Minibinder design against a DUF6597 domain-containing transcriptional factor

The target is a DUF6597 domain-containing transcriptional factor from Bacteroidota; the chain used here may be only one domain of it. The binder is a 68-residue minibinder built from three helices. Every structure and every binding effect on this page is computed; nothing has been measured.

Target sequence: MNHQIFEPHTDLSTLVECYWTLESPKEKTPQKNTIVPDGRMKMIFHYGDLYKRYTDNGDSIVLPKSFVIGQLTRPLDVEPTGETGTFFVCFHPYGFLPFATTPIKEMENTAVPLDKLFGKAGEIISQGC

Starting binder sequence: SLSPEEQRKIKYRLLLILDMVGEGLGGSEKIKKKVEKKKEEIKKKMDNMSLSEVARAVIEAADEILSN

The two are predicted to dock like this:
């Protein structure tokens, strides 16, 4: 598992608090990772195998390849589906606003695909396309 | 709904996502050149693209940069 953190050093520092990468080999026994609430939205790009989350029923849902995670009100457990590469942009609490096309409140506790963020004019093609 | 002018502003802001990817990977000269090339390719076509199409192009470019 390789983890790196970078701080912004350009005008992007007004929007972005930090960047980080997490790369992990495929494990025989995948380990859960927990995303804790911290009041910050994150933009996430996967460049390897994806992550999944579990519903209360025990079913799994594969998370999008590229998405914004809205503000969480409780921890979110995720699990890799294979060999993962993940790039995160951690925004300051209001640093995502210039990109938002929907109310931030509606994104609470959701993983919104980047294409969908641009409203009905930017309607997203389904995951299988 | 967003006006055409608001959509154009958001299209330009979406290019900042590529700057974020480049900076977050350490900002080497090689990475900066990749980022600028992708940004210019999108800028040339951007007026003829929907907001969703620009977003997809940015996401695909980010994925290409991250995968190499």
């Amino acid at each position: 598992m390789n983890h790196q953190i970078f701080e912004p050093h350009t005008d992007l520092s007004t929007l972005v608090e930090c960047y980080w990468t997490l790369e992990s080999p495929k494990e025989k026994t995948p380990q859960k990772n927990t995303i804790v609430p911290d009041g910050r939205m994150k933009m996430i790009f996967h460049y390897g195998d994806l992550y999944k989350r579990y519903t209360d029923n025990g079913d799994s849902i594969v998370l999008p390849k590229s998405f914004v995670i809205g503000q969480l009100t409780r921890p979110l457990d995720v699990e890799p589906t294979g060999e993962t590469g993940t790039f995160f942009v951690c925004f300051h609490p209001y640093g995502f606003l210039p990109f938002a096309t929907t109310p931030i409140k509606e994104m609470e506790n959701t993983a919104v695909p980047l294409d969908k963020l641009f409203g009905k004019a930017g309607e997203i093609i389904s995951q299988g396309c | 709904s967003l006006s055409p002018e608001e959509q154009r502003k958001i299209k330009y802001r979406l290019l900042l996502i590529l700057d974020m990817v480049g900076e977050g990977l350490g900002g080497s000269e090689k990475i900066k050149k990749k980022v600028e090339k992708k940004k210019e390719e999108i800028k040339k076509k951007m007026d003829n693209m929907s907001l969703s199409e620009v977003a997809r192009a940015v996401i695909e470019a980010a994925d290409e940069i991250l995968s190499n």

The site on the target is largely greasy. M43, F45, F87, V89 and F91 come from its strands, and L12, L15, P98 and F99 from its helices. A loop running from L114 to G119 adds L117 and F118, along with the acidic D115. The polar parts lie in other stretches: P8, H9 and T10 in a loop, Y19 on a strand, and K65 and S66 where a loop meets a strand.

The starting binder meets this site with helices 1 and 3. On helix 1, M20 sits among the target's L12, V16, Y19, V89, F91 and F99, while L16 and I17 cover neighboring greasy residues and E23 bonds with the H9–T10 loop. On helix 3, L51 and A55 lie against F118, R56 pairs with D115, D63 pairs with K65, and L66 rests on F45, Y47 and F87. This design is the first current lead.

Step 1 makes two mutations on helix 1, Y12E and E23D. Y12 has no steady contact with the target. E23 touches the target's P8, H9, T10 and Y19, and hydrogen-bonds to the backbone of H9 and T10 and to the side chains of H9, T10 and Y19. The double mutant is less likely to bind, by the model, so the current lead stays. D23 keeps H9 and Y19 but loses P8 and T10, and E12 touches nothing. Aspartate's shorter side chain probably reaches less of the loop, though Y12E is not ruled out as a cause.

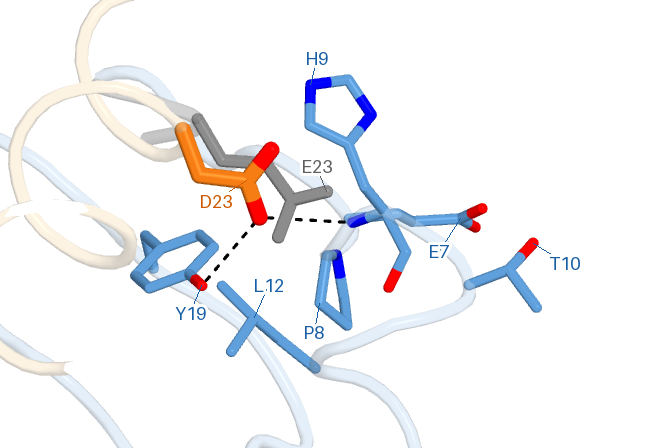
E23D on binder helix 1, with the target's P8, H9, T10 and Y19 among the residues drawn; the old side chain is gray, the new one orange and the target blue. In every panel, a dashed line is a polar contact in that particular model; some don't hold up in repeat predictions, and the text doesn't count them.

Step 2 combines I17V and M20A on helix 1 with R56L and D63E on helix 3. I17 covers the target's M43 and F45, and M20 fills the pocket between L12, V16, Y19, V89, F91 and F99. R56 and D63 form salt bridges with D115 and K65. Together the four mutations are predicted to weaken binding, and none is kept. V17 holds both its contacts, but A20 reaches only Y19 and L56 reaches nothing. E63 lies along K65 and hydrogen-bonds to S66. Alanine is probably too small to fill methionine's place, although this set cannot isolate that effect.

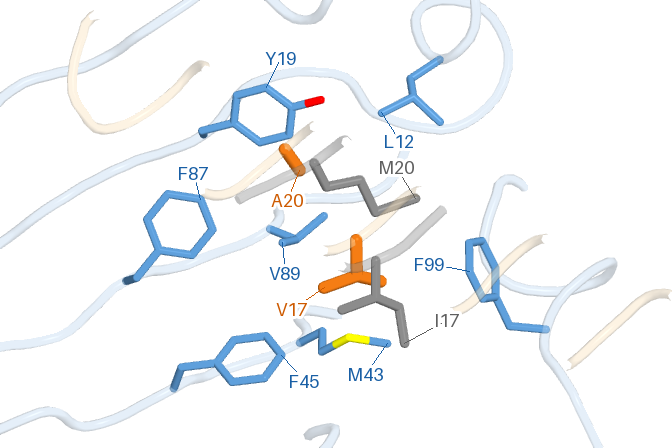
M20A and I17V on binder helix 1, shown with the target's L12, Y19, M43, F45, F87, V89 and F99.

Step 3 is a single mutation, L51Q, near the start of helix 3. L51 rests against the target's F118. The modelled interaction gets stronger with glutamine, and Q51 joins the current lead. Its side chain now hydrogen-bonds to the backbone of the target's G122 in place of the F118 contact. That bond, which a leucine side chain cannot make, is a plausible source of the gain.

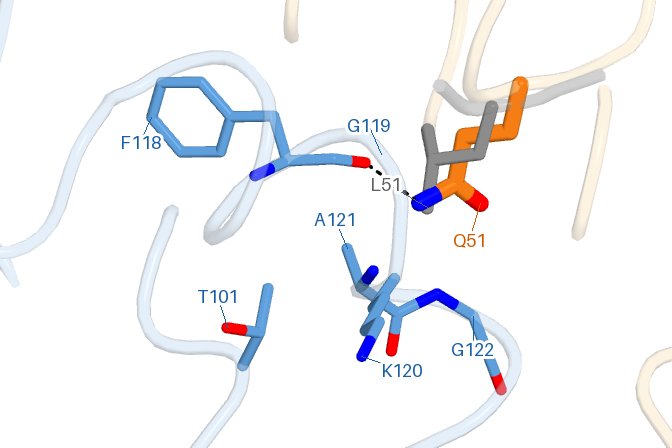
L51Q on binder helix 3, beside the target's F118 and G122 and the residues between them.

Step 4 tries E23Q on helix 1 with A62L on helix 3. E23 still touches the target's P8, H9 and Y19 and holds its hydrogen bonds to the H9 and T10 backbone and to T10 and Y19. A62 is a small residue against F45. By the model, the pair is far less likely to bind, and the lead is unchanged. The model finds no placement it trusts, so there are no new contacts to read. Leucine's extra bulk beside F45 may be the trouble, but the two mutations are not separated here.

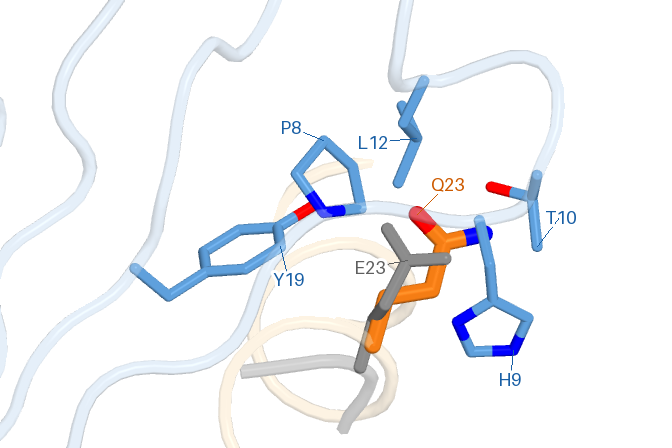
E23Q on binder helix 1, laid onto the earlier design's pose, near the target's P8, H9, T10, L12 and Y19.

Step 5 brings R13I, G26Y, D63Q and L66M. R13 lies on the target's P98 and F99, and G26, in the loop after helix 1, just grazes F6. D63 pairs with K65, and L66 covers F45, Y47 and F87. This set is predicted to weaken binding by a wide margin, and the lead stands. The binder cannot be placed reliably, which leaves the contacts silent on the cause. One possibility is that tyrosine is too large for the glycine's spot near F6, but any of the four could be responsible.

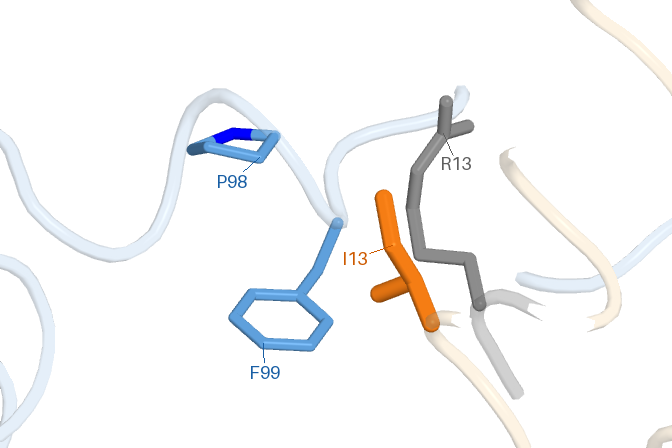
R13I on binder helix 1, with the target's P98 and F99.

Step 6 mutates two acidic residues of helix 1, D19V and E23W. D19 makes only a glancing contact with the target's L12, while E23 has the same web of contacts to P8, H9, T10 and Y19 as before. The modelled interaction gets much weaker, and neither mutation is carried forward. Again the model gives no dependable pose. Tryptophan cannot replace the several hydrogen bonds of glutamate's carboxylate, which is a likely reason, with D19V as a possible contributor.

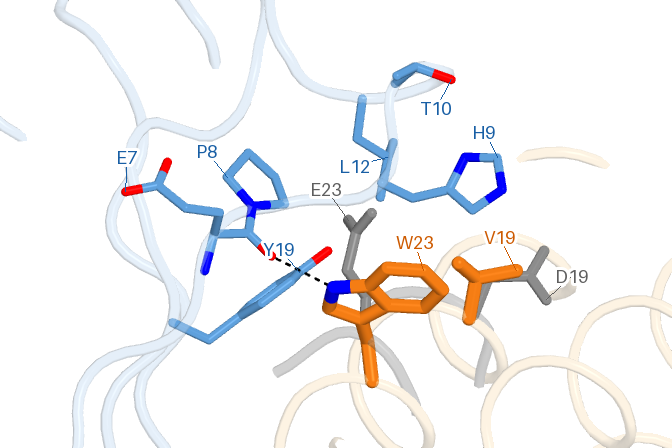
E23W and D19V on binder helix 1, near the target's E7, P8, H9, T10, L12 and Y19.

Step 7 changes helix 3 at both ends, with Q51M and L66E. Q51 hydrogen-bonds to the backbone of the target's G122, and L66 sits against F45, Y47 and F87. Binding is far less likely, by the model, so the lead keeps Q51 and L66. No trustworthy arrangement emerges for the double mutant. A negative charge set against those aromatic rings is a poor match and probably matters, though Q51M may share the blame.

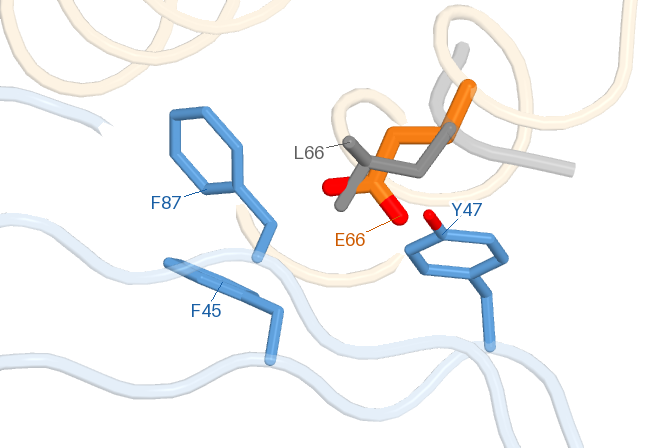
L66E on binder helix 3, laid onto the earlier design's pose, facing the target's F45, Y47 and F87.

Step 8 swaps one greasy residue for another at four places: I10V, L14M and V21I on helix 1, and I59M on helix 3. In the lead, I10 has no steady contact, while L14 touches the target's F118, V21 touches F87 and I59 touches L114. The set is predicted to weaken binding greatly, and all four mutations are dropped. Yet V10 gains P98 and F99, M14 adds F99 to F118, I21 keeps F87, and M59 adds D115 to L114. The one contact lost is between L66 and F87. These contacts do not explain so large a drop.

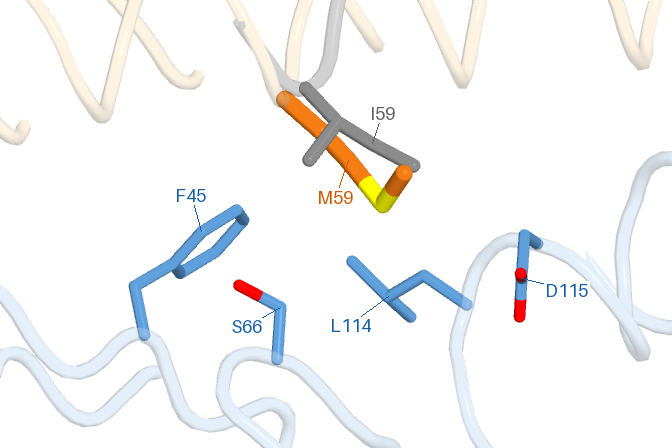
I59M on binder helix 3, with the target's F45, S66, L114 and D115.

Step 9 enlarges or reshapes four positions: S1Y, L14W, M20I and G24F. S1 touches nothing steadily, and L14 meets the target's F118. M20 sits in its pocket of L12, V16, Y19, V89, F91 and F99, and G24 skims F6, Y19 and F87. The model rates this combination far less likely to bind, so the lead does not change. It also offers no reliable pose. A phenylalanine ring where glycine had no side chain may force the helix away from the target, but the set does not test this alone.

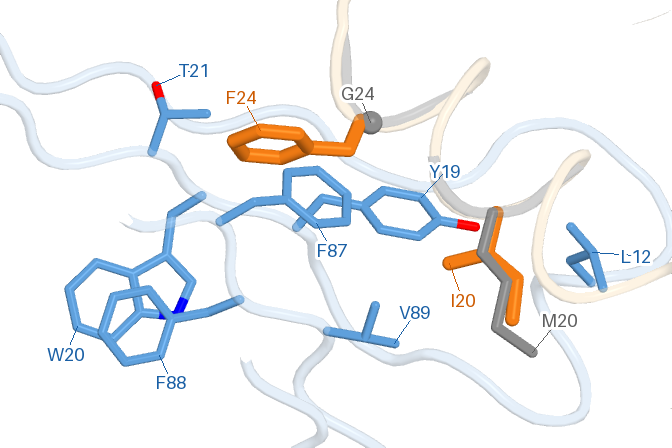
M20I and G24F on binder helix 1, laid onto the earlier design's pose, among target residues including L12, Y19, F87 and V89.

Step 10 pairs L2Q, in the loop before helix 1, with I17Y. L2 has a faint contact with the target's I125, and I17 lies on M43. The pair is predicted to weaken binding strongly, leaving the lead as it was. With no credible pose, the new contacts are unknown. Tyrosine is bulkier than isoleucine and may not fit beside M43, though L2Q cannot be excluded.

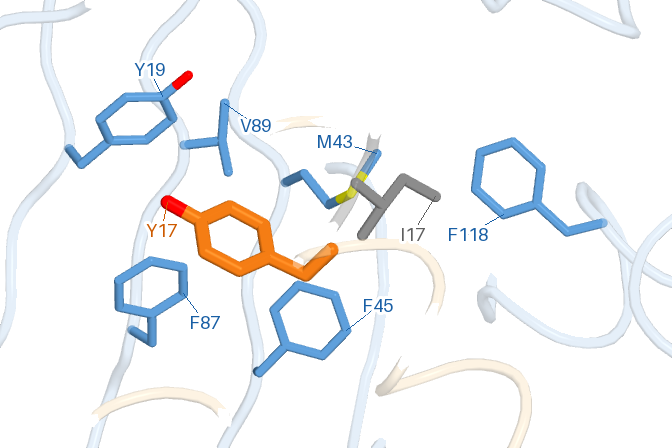
I17Y on binder helix 1, with the target's Y19, M43, F45, F87, V89 and F118.

Step 11 tests L14W by itself. L14 touches the target's F118 from helix 1. The modelled interaction gets weaker, and L14 stays in the lead. W14 still meets F118, L2 gains I125, and R56 forms a salt bridge with D115. Nothing visible is lost, so the contacts do not account for the result.

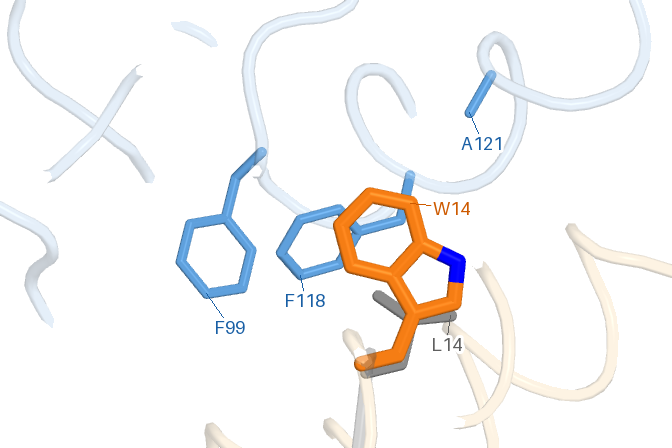
L14W on binder helix 1, with the target's F99, F118 and A121.

Step 12 makes L14W again, now together with D63Q on helix 3. L14 touches the target's F118, and D63 forms its salt bridge with K65. This pair is more likely to bind, by the model, and both mutations enter the current lead. The binder shifts on the target. W14 now spans M43, F99 and F118, while Q63 touches F45 and K65 and hydrogen-bonds to S66. R56 also hydrogen-bonds to the backbone of F118. Since L14W alone does worse in step 11, the gain needs D63Q, though D63Q has not been tried alone. The broad tryptophan ring probably pays off only in the shifted pose.

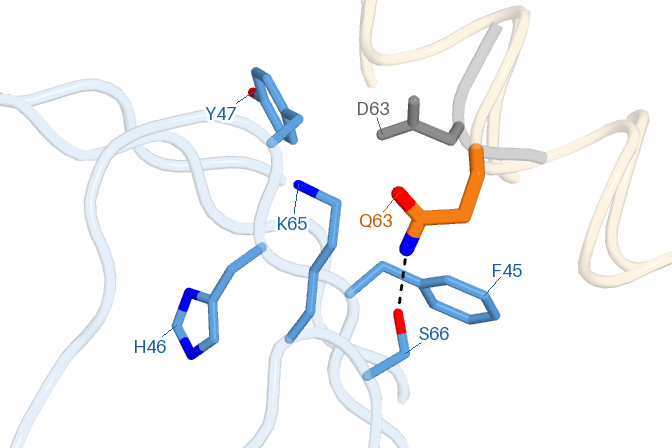
D63Q on binder helix 3, with the target's F45, H46, Y47, K65 and S66.

Step 13 applies W14M and E23D to this lead. W14 covers the target's M43, F99 and F118, and E23, in the shifted pose, touches only Y19. The double mutant is predicted to bind much more weakly, so W14 and E23 remain. The pose moves again. M14 keeps only F118, whereas D23 gains P8, H9 and L12, with hydrogen bonds to the H9 backbone and to Y19. R13 loses its hydrogen bond to the D11 backbone. Because position 23 gains contacts, the lost aromatic surface at position 14 is the likelier cause, but the two are not separated.

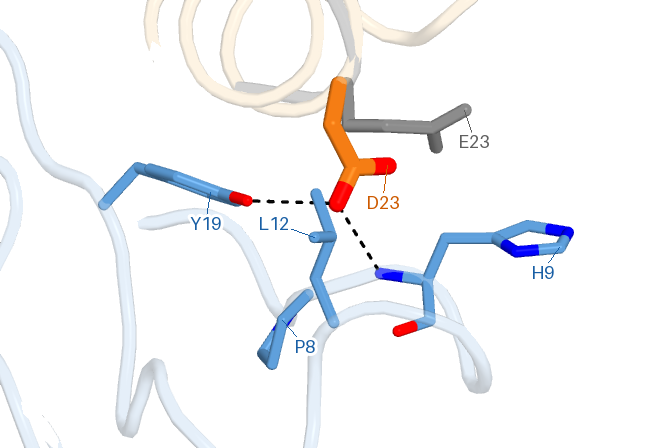
E23D on binder helix 1, the old binder laid onto the new pose, with the target's P8, H9, L12 and Y19.

Step 14 combines K43R on helix 2 with Q51L on helix 3. K43 has no steady contact, and Q51 now only brushes the target's P98. Binding is predicted to strengthen, and the lead takes on both R43 and L51. The pose shifts once more. L51 meets F118, and its backbone hydrogen-bonds with that of G122. L2 reaches T101, I10 reaches F118, and R13 bonds to the P98 backbone instead of D11's. R43 still touches nothing. Greasy leucine suits the F118 ring in this pose, a likely reason for the gain, whereas glutamine did better in the earlier one.

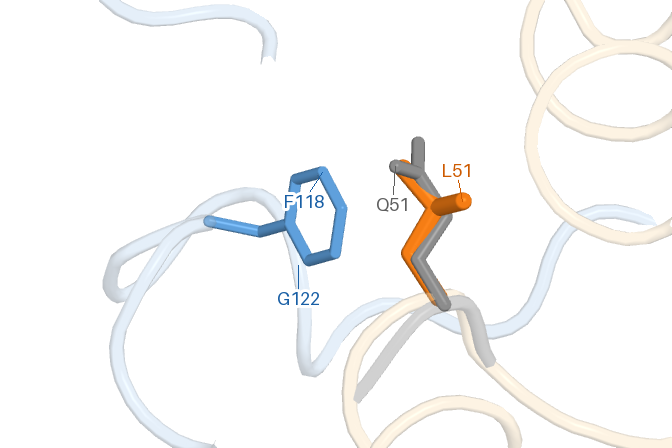
Q51L on binder helix 3, the old binder laid onto the new pose, beside the target's F118 and G122.

Step 15 introduces K9R, I10L, K34R and I59T. K9 and K34 have no steady contact with the target. I10 touches F118, and I59 touches F45, L114 and D115. The modelled interaction gets stronger, and all four mutations are carried forward. L10 now covers F99 as well as F118, while T59 keeps only L114, and the two arginines remain free of the target. The wider cover from L10 may help, but the set does not show which mutation matters.

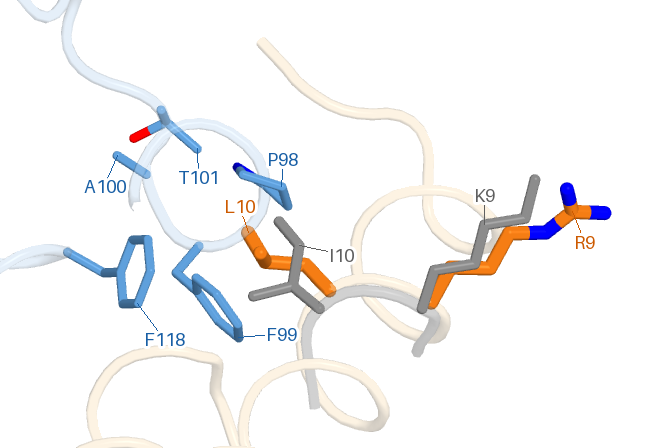
I10L and K9R on binder helix 1, with the target's P98, F99, A100, T101 and F118.

Step 16 puts two other aromatics on helix 1, W14F and E23Y. W14 hydrogen-bonds to the backbone of the target's F99 and covers F99, L114, L117 and F118. E23 touches P8, T10 and Y19 and bonds to the H9 and T10 backbone and to T10 and Y19. The pair is far less likely to bind, by the model, and the lead is kept. F14 reaches only F99, and Y23 merely grazes F6 and H9. L16 and I17 both lose F99. Phenylalanine is smaller than tryptophan and cannot hydrogen-bond through its side chain, which probably contributes, as may the loss of E23.

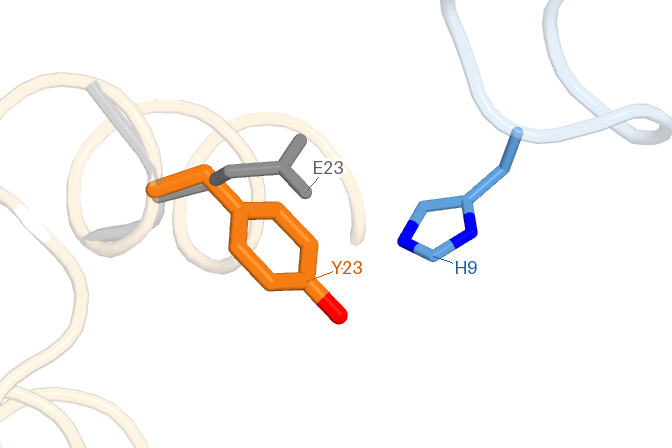
E23Y on binder helix 1, the old binder laid onto the new pose, near the target's H9.

Step 17 makes W14K, L16I and D19V on helix 1 and Q63F on helix 3. W14 has the contacts just described, L16 covers the target's L12 and F99, and D19 lightly meets L12. Q63 hydrogen-bonds to the H46 backbone and to S66 and lies along K65. The four together are predicted to weaken binding severely, and the lead stands. No believable pose is found. A charged lysine among F99, L114, L117 and F118 is a likely problem, but not an isolated one.

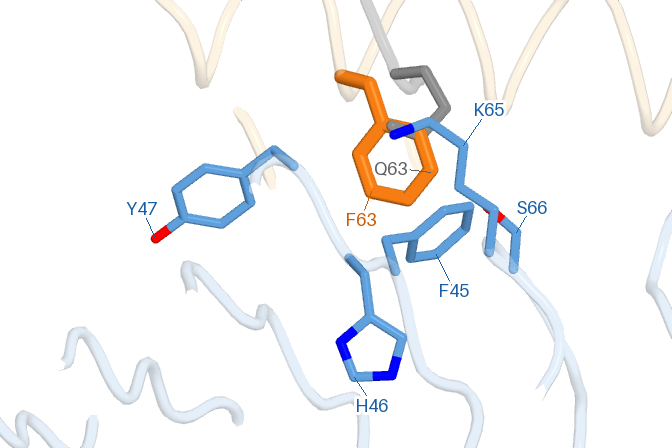
Q63F on binder helix 3, laid onto the earlier design's pose, with the target's F45, H46, Y47, K65 and S66.

Step 18 combines L2T, E23Q, S52V and R56K. L2 touches the target's T101, and E23 holds its usual contacts around H9, T10 and Y19. S52 hydrogen-bonds to the G119 backbone, and R56 lies against D115. Predicted binding is essentially unchanged, so the current lead is not replaced. T2 only skims T101. Q23 bonds to the H9 backbone, D11 and Y19, V52 moves onto F118, and K56 stays on D115. The set may break even because glutamine at position 23 can still hydrogen-bond, although opposing effects could also cancel.

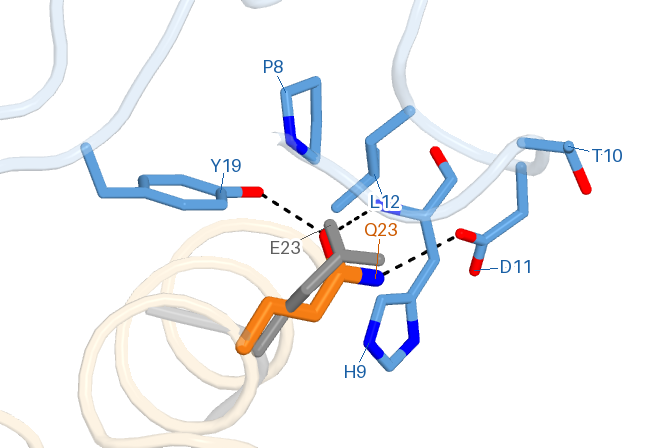
E23Q on binder helix 1, with the target's P8, H9, T10, D11, L12 and Y19.

The best design overall is therefore the lead from step 15. It differs from the start by K9R, I10L, L14W, K34R, K43R, I59T and D63Q, with L51 back to the original leucine. It is predicted to be far more likely to bind than the starting design.

Final binder sequence: SLSPEEQRRLKYRWLLILDMVGEGLGGSEKIKKRVEKKKEEIRKKMDNMSLSEVARAVTEAAQEILSN

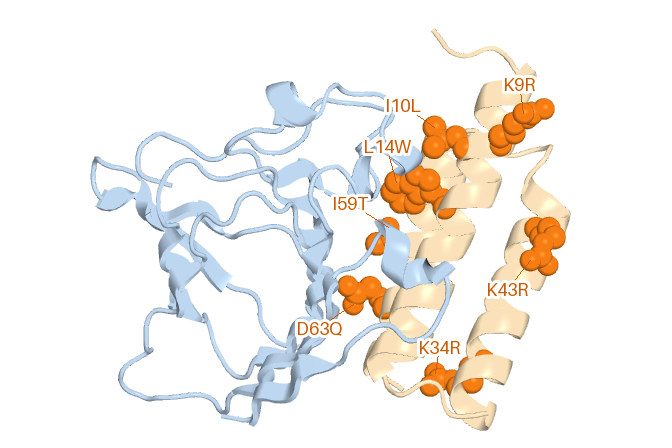
The whole final complex, target pale blue and binder pale orange, with the side chains that differ from the start as orange spheres.

What this target wants, according to the predictions, is a greasy face on helix 1. M20 fills the central pocket, and L16 and I17 flank it; every set that replaces one of them scores lower, though never with that mutation alone. Leucine at position 10 fits beside F99 and F118. Tryptophan at position 14 is favored together with Q63 but not by itself in the earlier lead, and sets that later replace it with methionine, phenylalanine or lysine do much worse.

At position 23, facing H9, T10 and Y19, the predictions favor a side chain that is long and can hydrogen-bond. Glutamate is the steady choice. Glutamine breaks even in one set and fails in another, while aspartate, tryptophan and tyrosine appear only in sets that lose.

On helix 3, L66 suits the ring-lined surface of F45, Y47 and F87, and small A62 suits the space by F45. Position 63 favors a polar side chain near K65 and S66, with glutamine preferred alongside W14. Position 56 favors a positive charge near D115, where lysine seems to serve as well as arginine. Position 51 depends on the pose: glutamine helps early, leucine later.

The things to avoid are charge against the greasy surface, large side chains in place of G24 or G26, and cutting M20 down to alanine. Most of these warnings come from mutations made together, so they are leads to test one at a time. Contacts alone are also an unsafe guide, since steps 8 and 11 keep or gain most of theirs and still fall.